# A minibinder against a tRNA deaminase, side chain by side chain

A lysine projects from a helix of the Bacillota tRNA(adenine(34)) deaminase, with glutamates a turn away on one side and a leucine on the other. That helix, a neighbouring strand and a second helix form most of the site for an 89-residue minibinder. All structures and outcomes here are computed predictions, not measurements.

Target sequence: MNDQEFMGYAIEEAKKAEALGEVPIGAIIVYQGDIIASAFNLREKLQTTSSHAEMLAIDKANETMGSWRLEDCTLYVTLEPCPMCAGAILQSRIARVVYGANDPKAGCAGRYLTY

Starting binder: QRRAAELEAEIERFVRIFREYFPYLLGGRPLSEEEARRLARLFVRNYPDEDFSSMSEAELVQKMNDMVIRELFRKKRRGEASSPRDIIQ

The predicted pose of the binder on its target:
């Protein structure tokens, strides 16, 4: 249960987005070693600016935890968060973010960076 | 009866979707048809009041994600599961 294994799950979400014709971005949120939310980009299908993988994952984690606070959670996302998602990450108080290095199509896990 | 026939048609649809979007859910090999059927029946049990005929493929995949997370989390907390395959036992 390491960052590389969890990033693998986020990559599987990105593949679901790709199969649906979306930009292939996937995200998961982990709490105490358990995946509590998984999501993929749905911007085109939902026609909403905010339907990024990260935003959808945060909303699902809030529902699971019953709280807006995600203080002990780690977000794994396949692509570096945009400014909107970075703001949401800060506001949710997510403890750690791990993201891929802009190369999900090459199958490379990239560099995993934390905030 | 009519419910049973409607359910079987939906099961076939869900089998295809699980095999396409969740091929490695249970391990390193693509889902067998039987494994996908077990997942499809579990999906119906998780959403007994849903009208699946009105849902897009994207909506179904989202709900299938939610079910998988919920089933893994629930069984793990009860000490009943240590691998993804335990979801369909």
């Amino acid at each position: 249960m390491n960052d590389q294994e969890f990033m693998g799950y986020a990559i599987e979400e990105a593949k679901k987005a790709e199969a649906l014709g979306e930009v292939p971005i996937g995200a998961i949120i982990v709490y105490q070693g358990d995946i509590i939310a998984s999501a993929f980009n749905l911007r085109e299908k939902l026609q909403t600016t905010s339907s990024h993988a990260e935003m959808l994952a945060i909303d699902k984690a809030n529902e699971t935890m019953g709280s807006w606070r995600l203080e002990d959670c780690t977000l794994y996302v396949t692509l570096e968060p945009c400014p909107m998602c970075a703001g949401a990450i800060l506001q949710s108080r997510i403890a750690r973010v791990v993201y891929g290095a802009n190369d999900p199509k090459a199958g490379c896990a990239g560099r995993y960076l934390t905030y | 009866q009519r419910r049973a026939a409607e359910l079987e048609a939906e099961i076939e649809r869900f089998v295809r979707i699980f095999r396409e979007y969740f091929p490695y859910l249970l391990g390193g090999r693509p889902l067998s048809e039987e494994e996908a059927r077990r997942l499809a029946r579990l999906f119906v049990r998780n959403y007994p009041d849903e009208d699946f005929s009105s849902m897009s493929e994207a909506e179904l995949v989202q709900k299938m994600n939610d079910m998988v997370i919920r089933e893994l989390f629930r069984k793990k907390r009860r000490g009943e599961a240590s691998s993804p395959r335990d979801i369909i036992q």

At the outset, binder Y21 and F22 lie against that lysine, target K16. The binder's third helix supplies the rest of the interface, from A58 on target L20 to K76 on target D34. Every replacement is made in the binder and judged against the current lead, the best design so far.

## The third helix and the loop after the first

Q to E at position 62, with D to E at position 66, gives a variant predicted to bind more weakly than the start. Binder Q62 rests on target F40 and L42, and binder D66 forms a salt bridge with target K60. The variant cannot be placed reliably, so the loss cannot be traced to either glutamate.

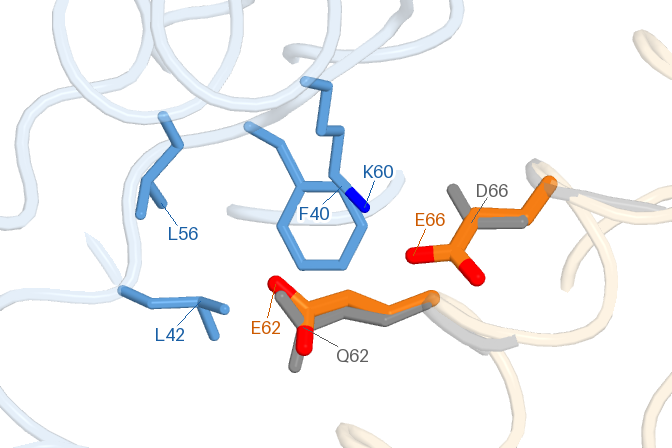
Q to E at position 62 and D to E at position 66, overlaid on the earlier pose near target F40, L42 and K60, with old side chains gray, new ones orange and target residues blue. Here and below, any dashes link polar atoms that lie close in one sampled model; some don't hold up in repeat predictions, and the text doesn't count them.

Here Q to N at position 62 raises predicted binding. The shorter amide leaves target F40, keeps L42 and gains a hydrogen bond to target K60, against which binder D66 now also packs. Losing a methylene seems to put the amide where the lysine can use it. N62 is carried forward.

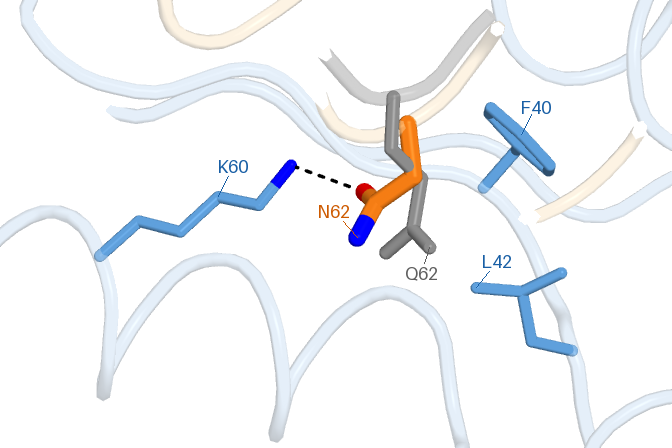
Q to N at position 62, with target F40, L42 and K60.

With E to D at position 57 and A to I at position 58, predicted affinity worsens sharply. In the current lead both residues touch target L20, and binder A58 also meets target K45; the variant has no dependable pose. A branched isoleucine may crowd this spot, though the shorter acid could also contribute.

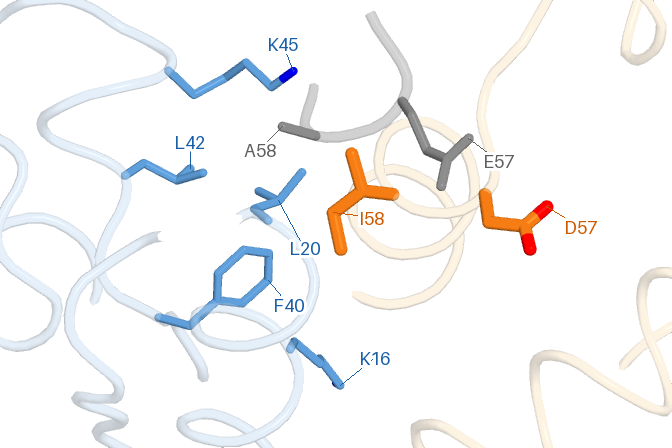
E to D at position 57 and A to I at position 58, near target L20, L42 and K45.

The predicted effect of L to P at position 25 is neutral. Unlike the leucine, proline reaches target Y9, and binder Y24 settles on target Y9 and E12, but binder F22 loses target K16. The gains and losses may cancel, and the current lead keeps its leucine.

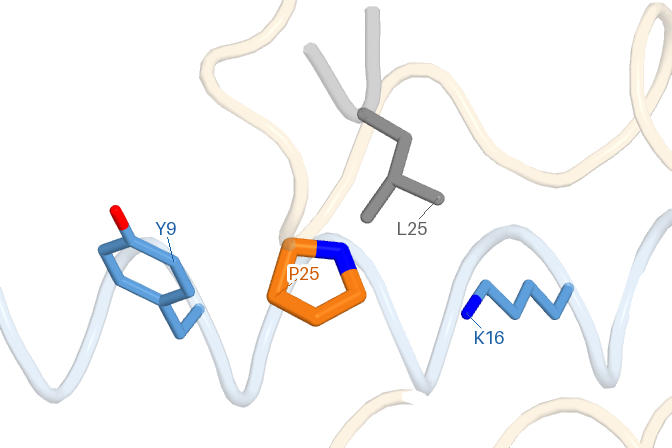
L to P at position 25, with the old binder overlaid on the new pose near target Y9 and K16.

## The middle of the third helix

N to H at position 65 yields a variant expected to bind far more weakly. Binder N65 hydrogen-bonds to target E13 and K16, as suits an amide that can both donate and accept. With histidine no convincing pose emerges, perhaps because the ring is too bulky for that arrangement.

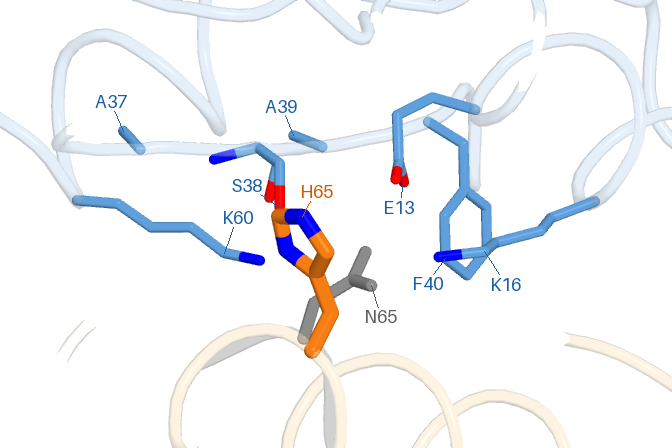
N to H at position 65, overlaid on the earlier pose near target E13, K16 and S38.

Combining N to Y at position 62 with N to A at position 65 greatly lowers modelled binding. The replacements remove the amides that bond to target K60, E13 and K16, and the binder's placement becomes uncertain. Either the large ring or the truncation could be responsible.

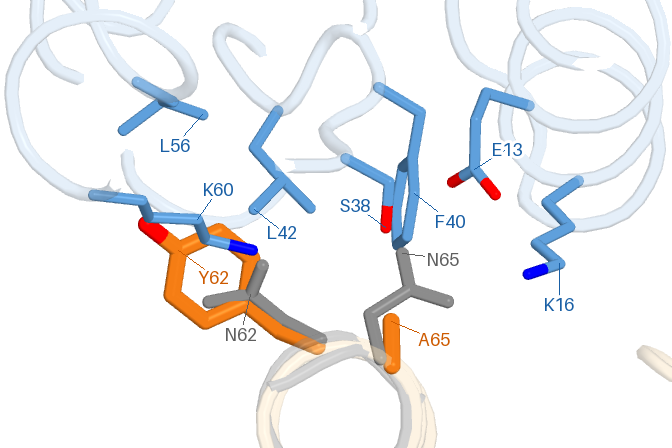
N to Y at position 62 and N to A at position 65, overlaid on the earlier pose near target E13, K16, L42 and K60.

After R to K at position 70, predicted affinity is maintained. Neither side chain holds a lasting contact with the target, and the charge is unchanged. The current lead retains arginine.

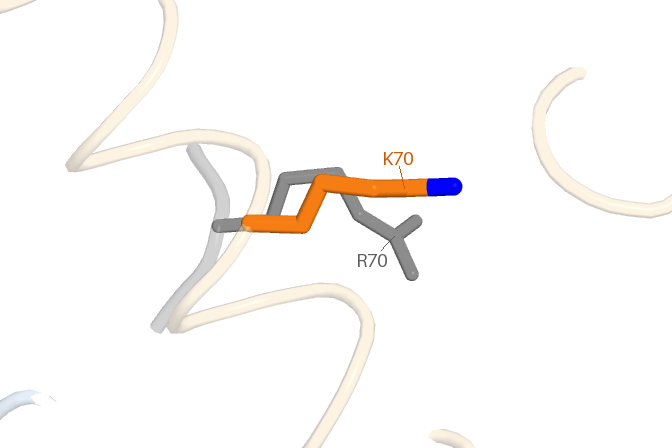
R to K at position 70, with no target residue near enough to draw.

The computed effect of V to A at position 15, with N to D at position 65, is an improvement. Position 15 makes no stable target contact either way. Binder D65 trades the amide's hydrogen bonds for a salt bridge to target K16, despite the like charge of target E13 nearby, and binder N62 picks up target F40. The salt bridge is the likelier cause, though this pair alone cannot establish that. Both replacements are kept.

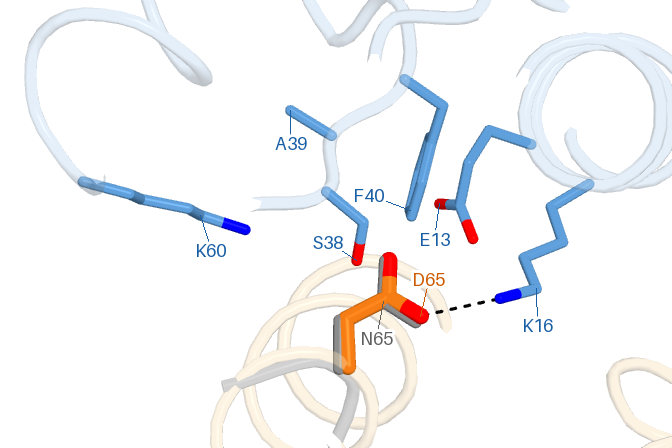
N to D at position 65, with target E13, K16 and F40.

## The far end of the third helix, and the loop

The variant with F to Y at position 73 is predicted to bind more tightly, and becomes the current lead. Phenylalanine has no settled contact, whereas tyrosine lies against target D34, I36 and T64. A ring with a hydroxyl plausibly suits this partly polar patch. Elsewhere, binder E59 gains target L46, while binder D66 loses its salt bridge to target K60 and sits near the acidic target E63.

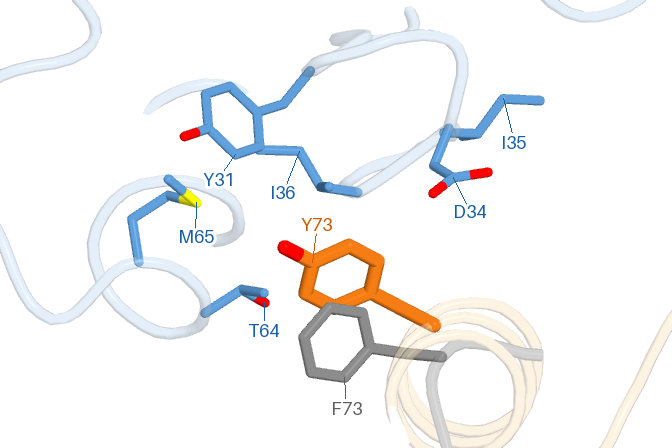
F to Y at position 73, with target D34, I36 and T64.

Together, L to P at position 25 and R to K at position 70 raise predicted binding. Proline again finds target Y9, while binder Y24 gains target E12 and binder V61 gains target L20. By now binder R70 touches target E63 and hydrogen-bonds to T64, and lysine exchanges these contacts for a salt bridge to E63. Each replacement is neutral in an earlier background, so the gain may reflect their combination or their altered surroundings. Both go forward.

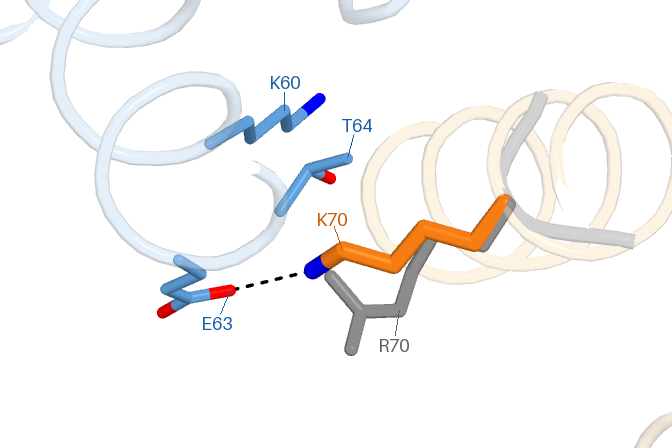
R to K at position 70, with target K60, E63 and T64.

## Around the target's two helical lysines

With Y to A at position 24 and D to N at position 65, computed affinity falls steeply. Alanine loses the tyrosine's contact with target E12. Asparagine returns to hydrogen bonding with target E13 and K16, giving up the salt bridge. This variant cannot separate the two losses.

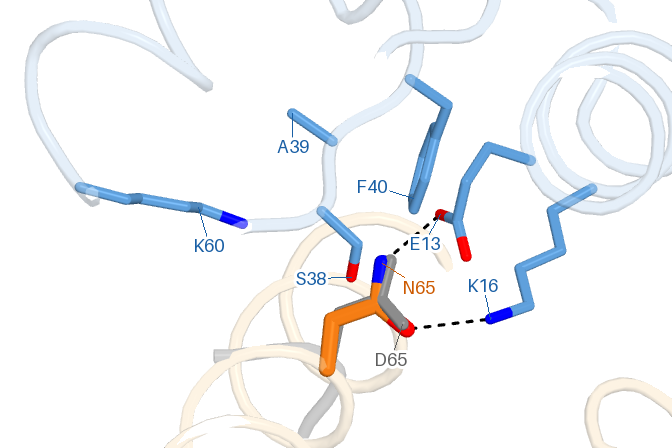
D to N at position 65, with target E13, K16 and S38.

The predicted effect of D to N at position 65 alone is a large reduction. The amide bonds to target E13 and K16, and binder D66 recovers its salt bridge to target K60, yet neither compensates. Binder I69 also slips off target A37. This isolates the aspartate, and suggests that pairing its charge with target K16 outweighs any repulsion from E13.

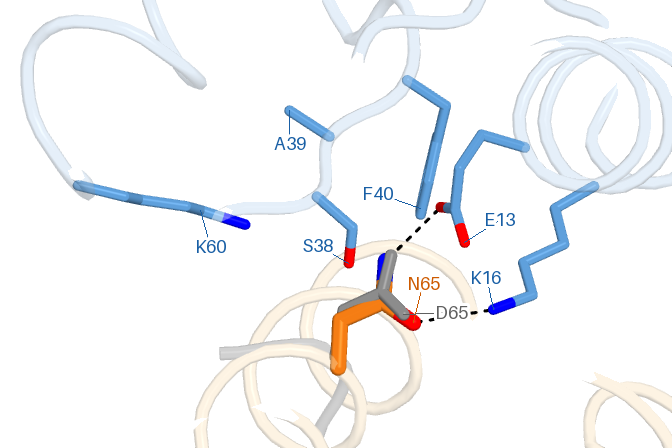
D to N at position 65, with target E13, K16 and K60.

N to F at position 62 gives a variant modelled as binding more weakly. The ring spreads over target L42, L56 and K60, and the backbone hydrogen bond to K60 survives, but the side-chain bond is gone. Binder E59 and K76 also lose packing against target L46 and D34, respectively. Extra hydrophobic surface appears a poor exchange for a well-placed amide.

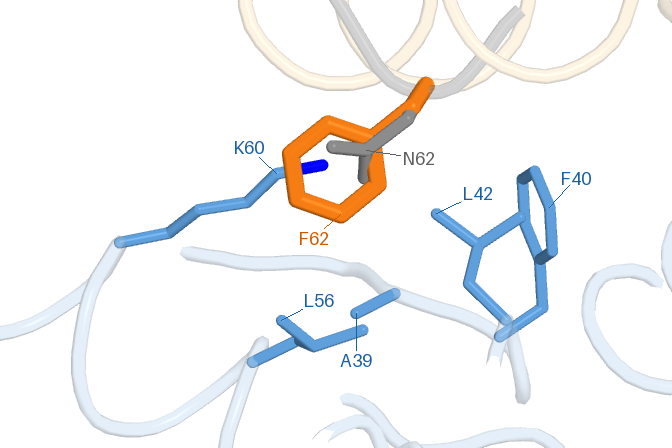
N to F at position 62, with target L42, L56 and K60.

On its own, Y to A at position 24 keeps predicted binding steady. In this model alanine still touches target E12, so the ring seems dispensable, which points to position 65 as the cause of the earlier paired loss. The current lead keeps Y24.

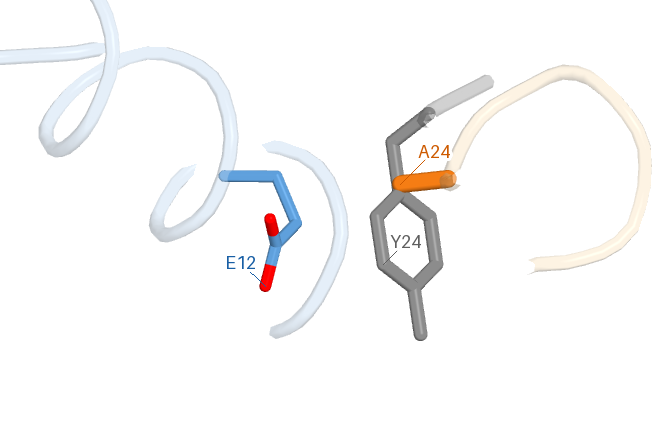
Y to A at position 24, with target E12.

After F to E at position 22 and D to N at position 65, expected affinity is much worse. Binder F22 lies against target K16, whereas glutamate ends up near the like charge of target E12. The pose shifts, binder Y21 and E57 leave target L20, and the new asparagine only grazes target E13, K16 and S38. Repulsion may drive the shift, but losing D65 is already enough for a large drop.

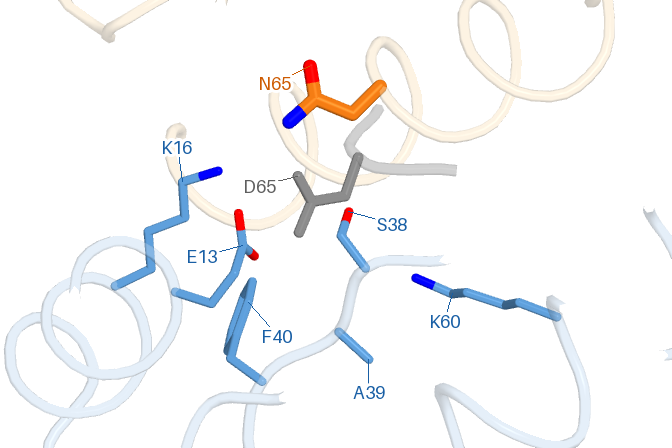
D to N at position 65, beside target E13, K16 and S38.

The modelled effect of L to F at position 26, with D to N at position 65, is a large reduction. Neither residue at position 26 engages the target consistently, and position 65 again exchanges its salt bridge for hydrogen bonds. The result resembles that of asparagine alone, with no sign of rescue by the ring.

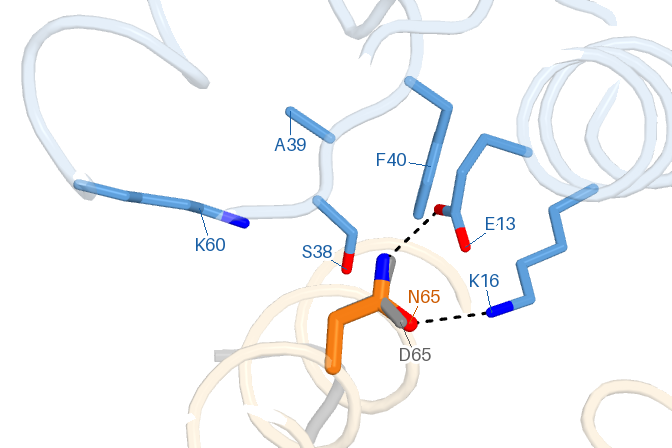
D to N at position 65, among target E13, K16, F40 and K60.

The variant with F to Y at position 22 and A to L at position 58 is predicted to bind far more weakly. In the current lead, binder F22 rests on target K16 and binder A58 on target L20 and K45; the variant finds no trustworthy pose. Both variants that enlarge position 58 behave this way, which suggests limited room, although neither changes it alone.

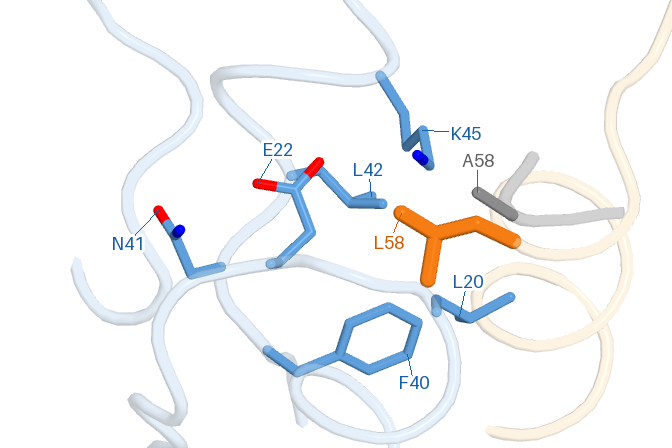
A to L at position 58, overlaid on the earlier pose near target L20, F40, L42 and K45.

## The whole interface

The best design carries A15, P25, N62, D65, K70 and Y73. It is predicted to bind far better than the start, with a confidently modelled interface.

Final binder: QRRAAELEAEIERFARIFREYFPYPLGGRPLSEEEARRLARLFVRNYPDEDFSSMSEAELVNKMDDMVIKELYRKKRRGEASSPRDIIQ

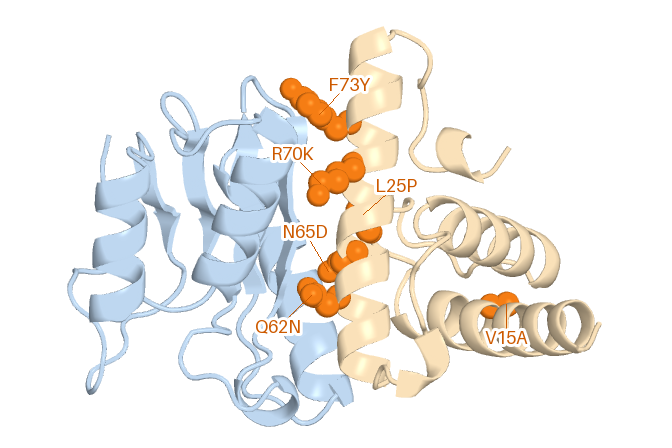
The final complex, with the target pale blue, the binder pale orange and side chains that differ from the start as orange spheres.

The predictions favor a helix that presents short polar side chains to the target's lysines. The clearest preference is for aspartate at binder position 65, paired with target K16. Asparagine at position 62, bonded to target K60, and tyrosine at position 73, over target D34, I36 and T64, each help individually. Lysine at position 70, facing target E63, and proline at position 25, on target Y9, are supported only as a pair.

Around these, the models retain binder Y21 and F22 on target K16, binder V61 on target L20 and F40, binder I69 along the target strand from I35 to S38, and binder K76 paired with target D34, though none is tested alone. The ring at position 24 appears optional.

The predictions argue against neutralizing position 65 or placing a ring at 62 or 65. More tentatively, because the evidence comes from paired replacements, they favor keeping position 58 small and keeping acid away from position 22, beside target E12.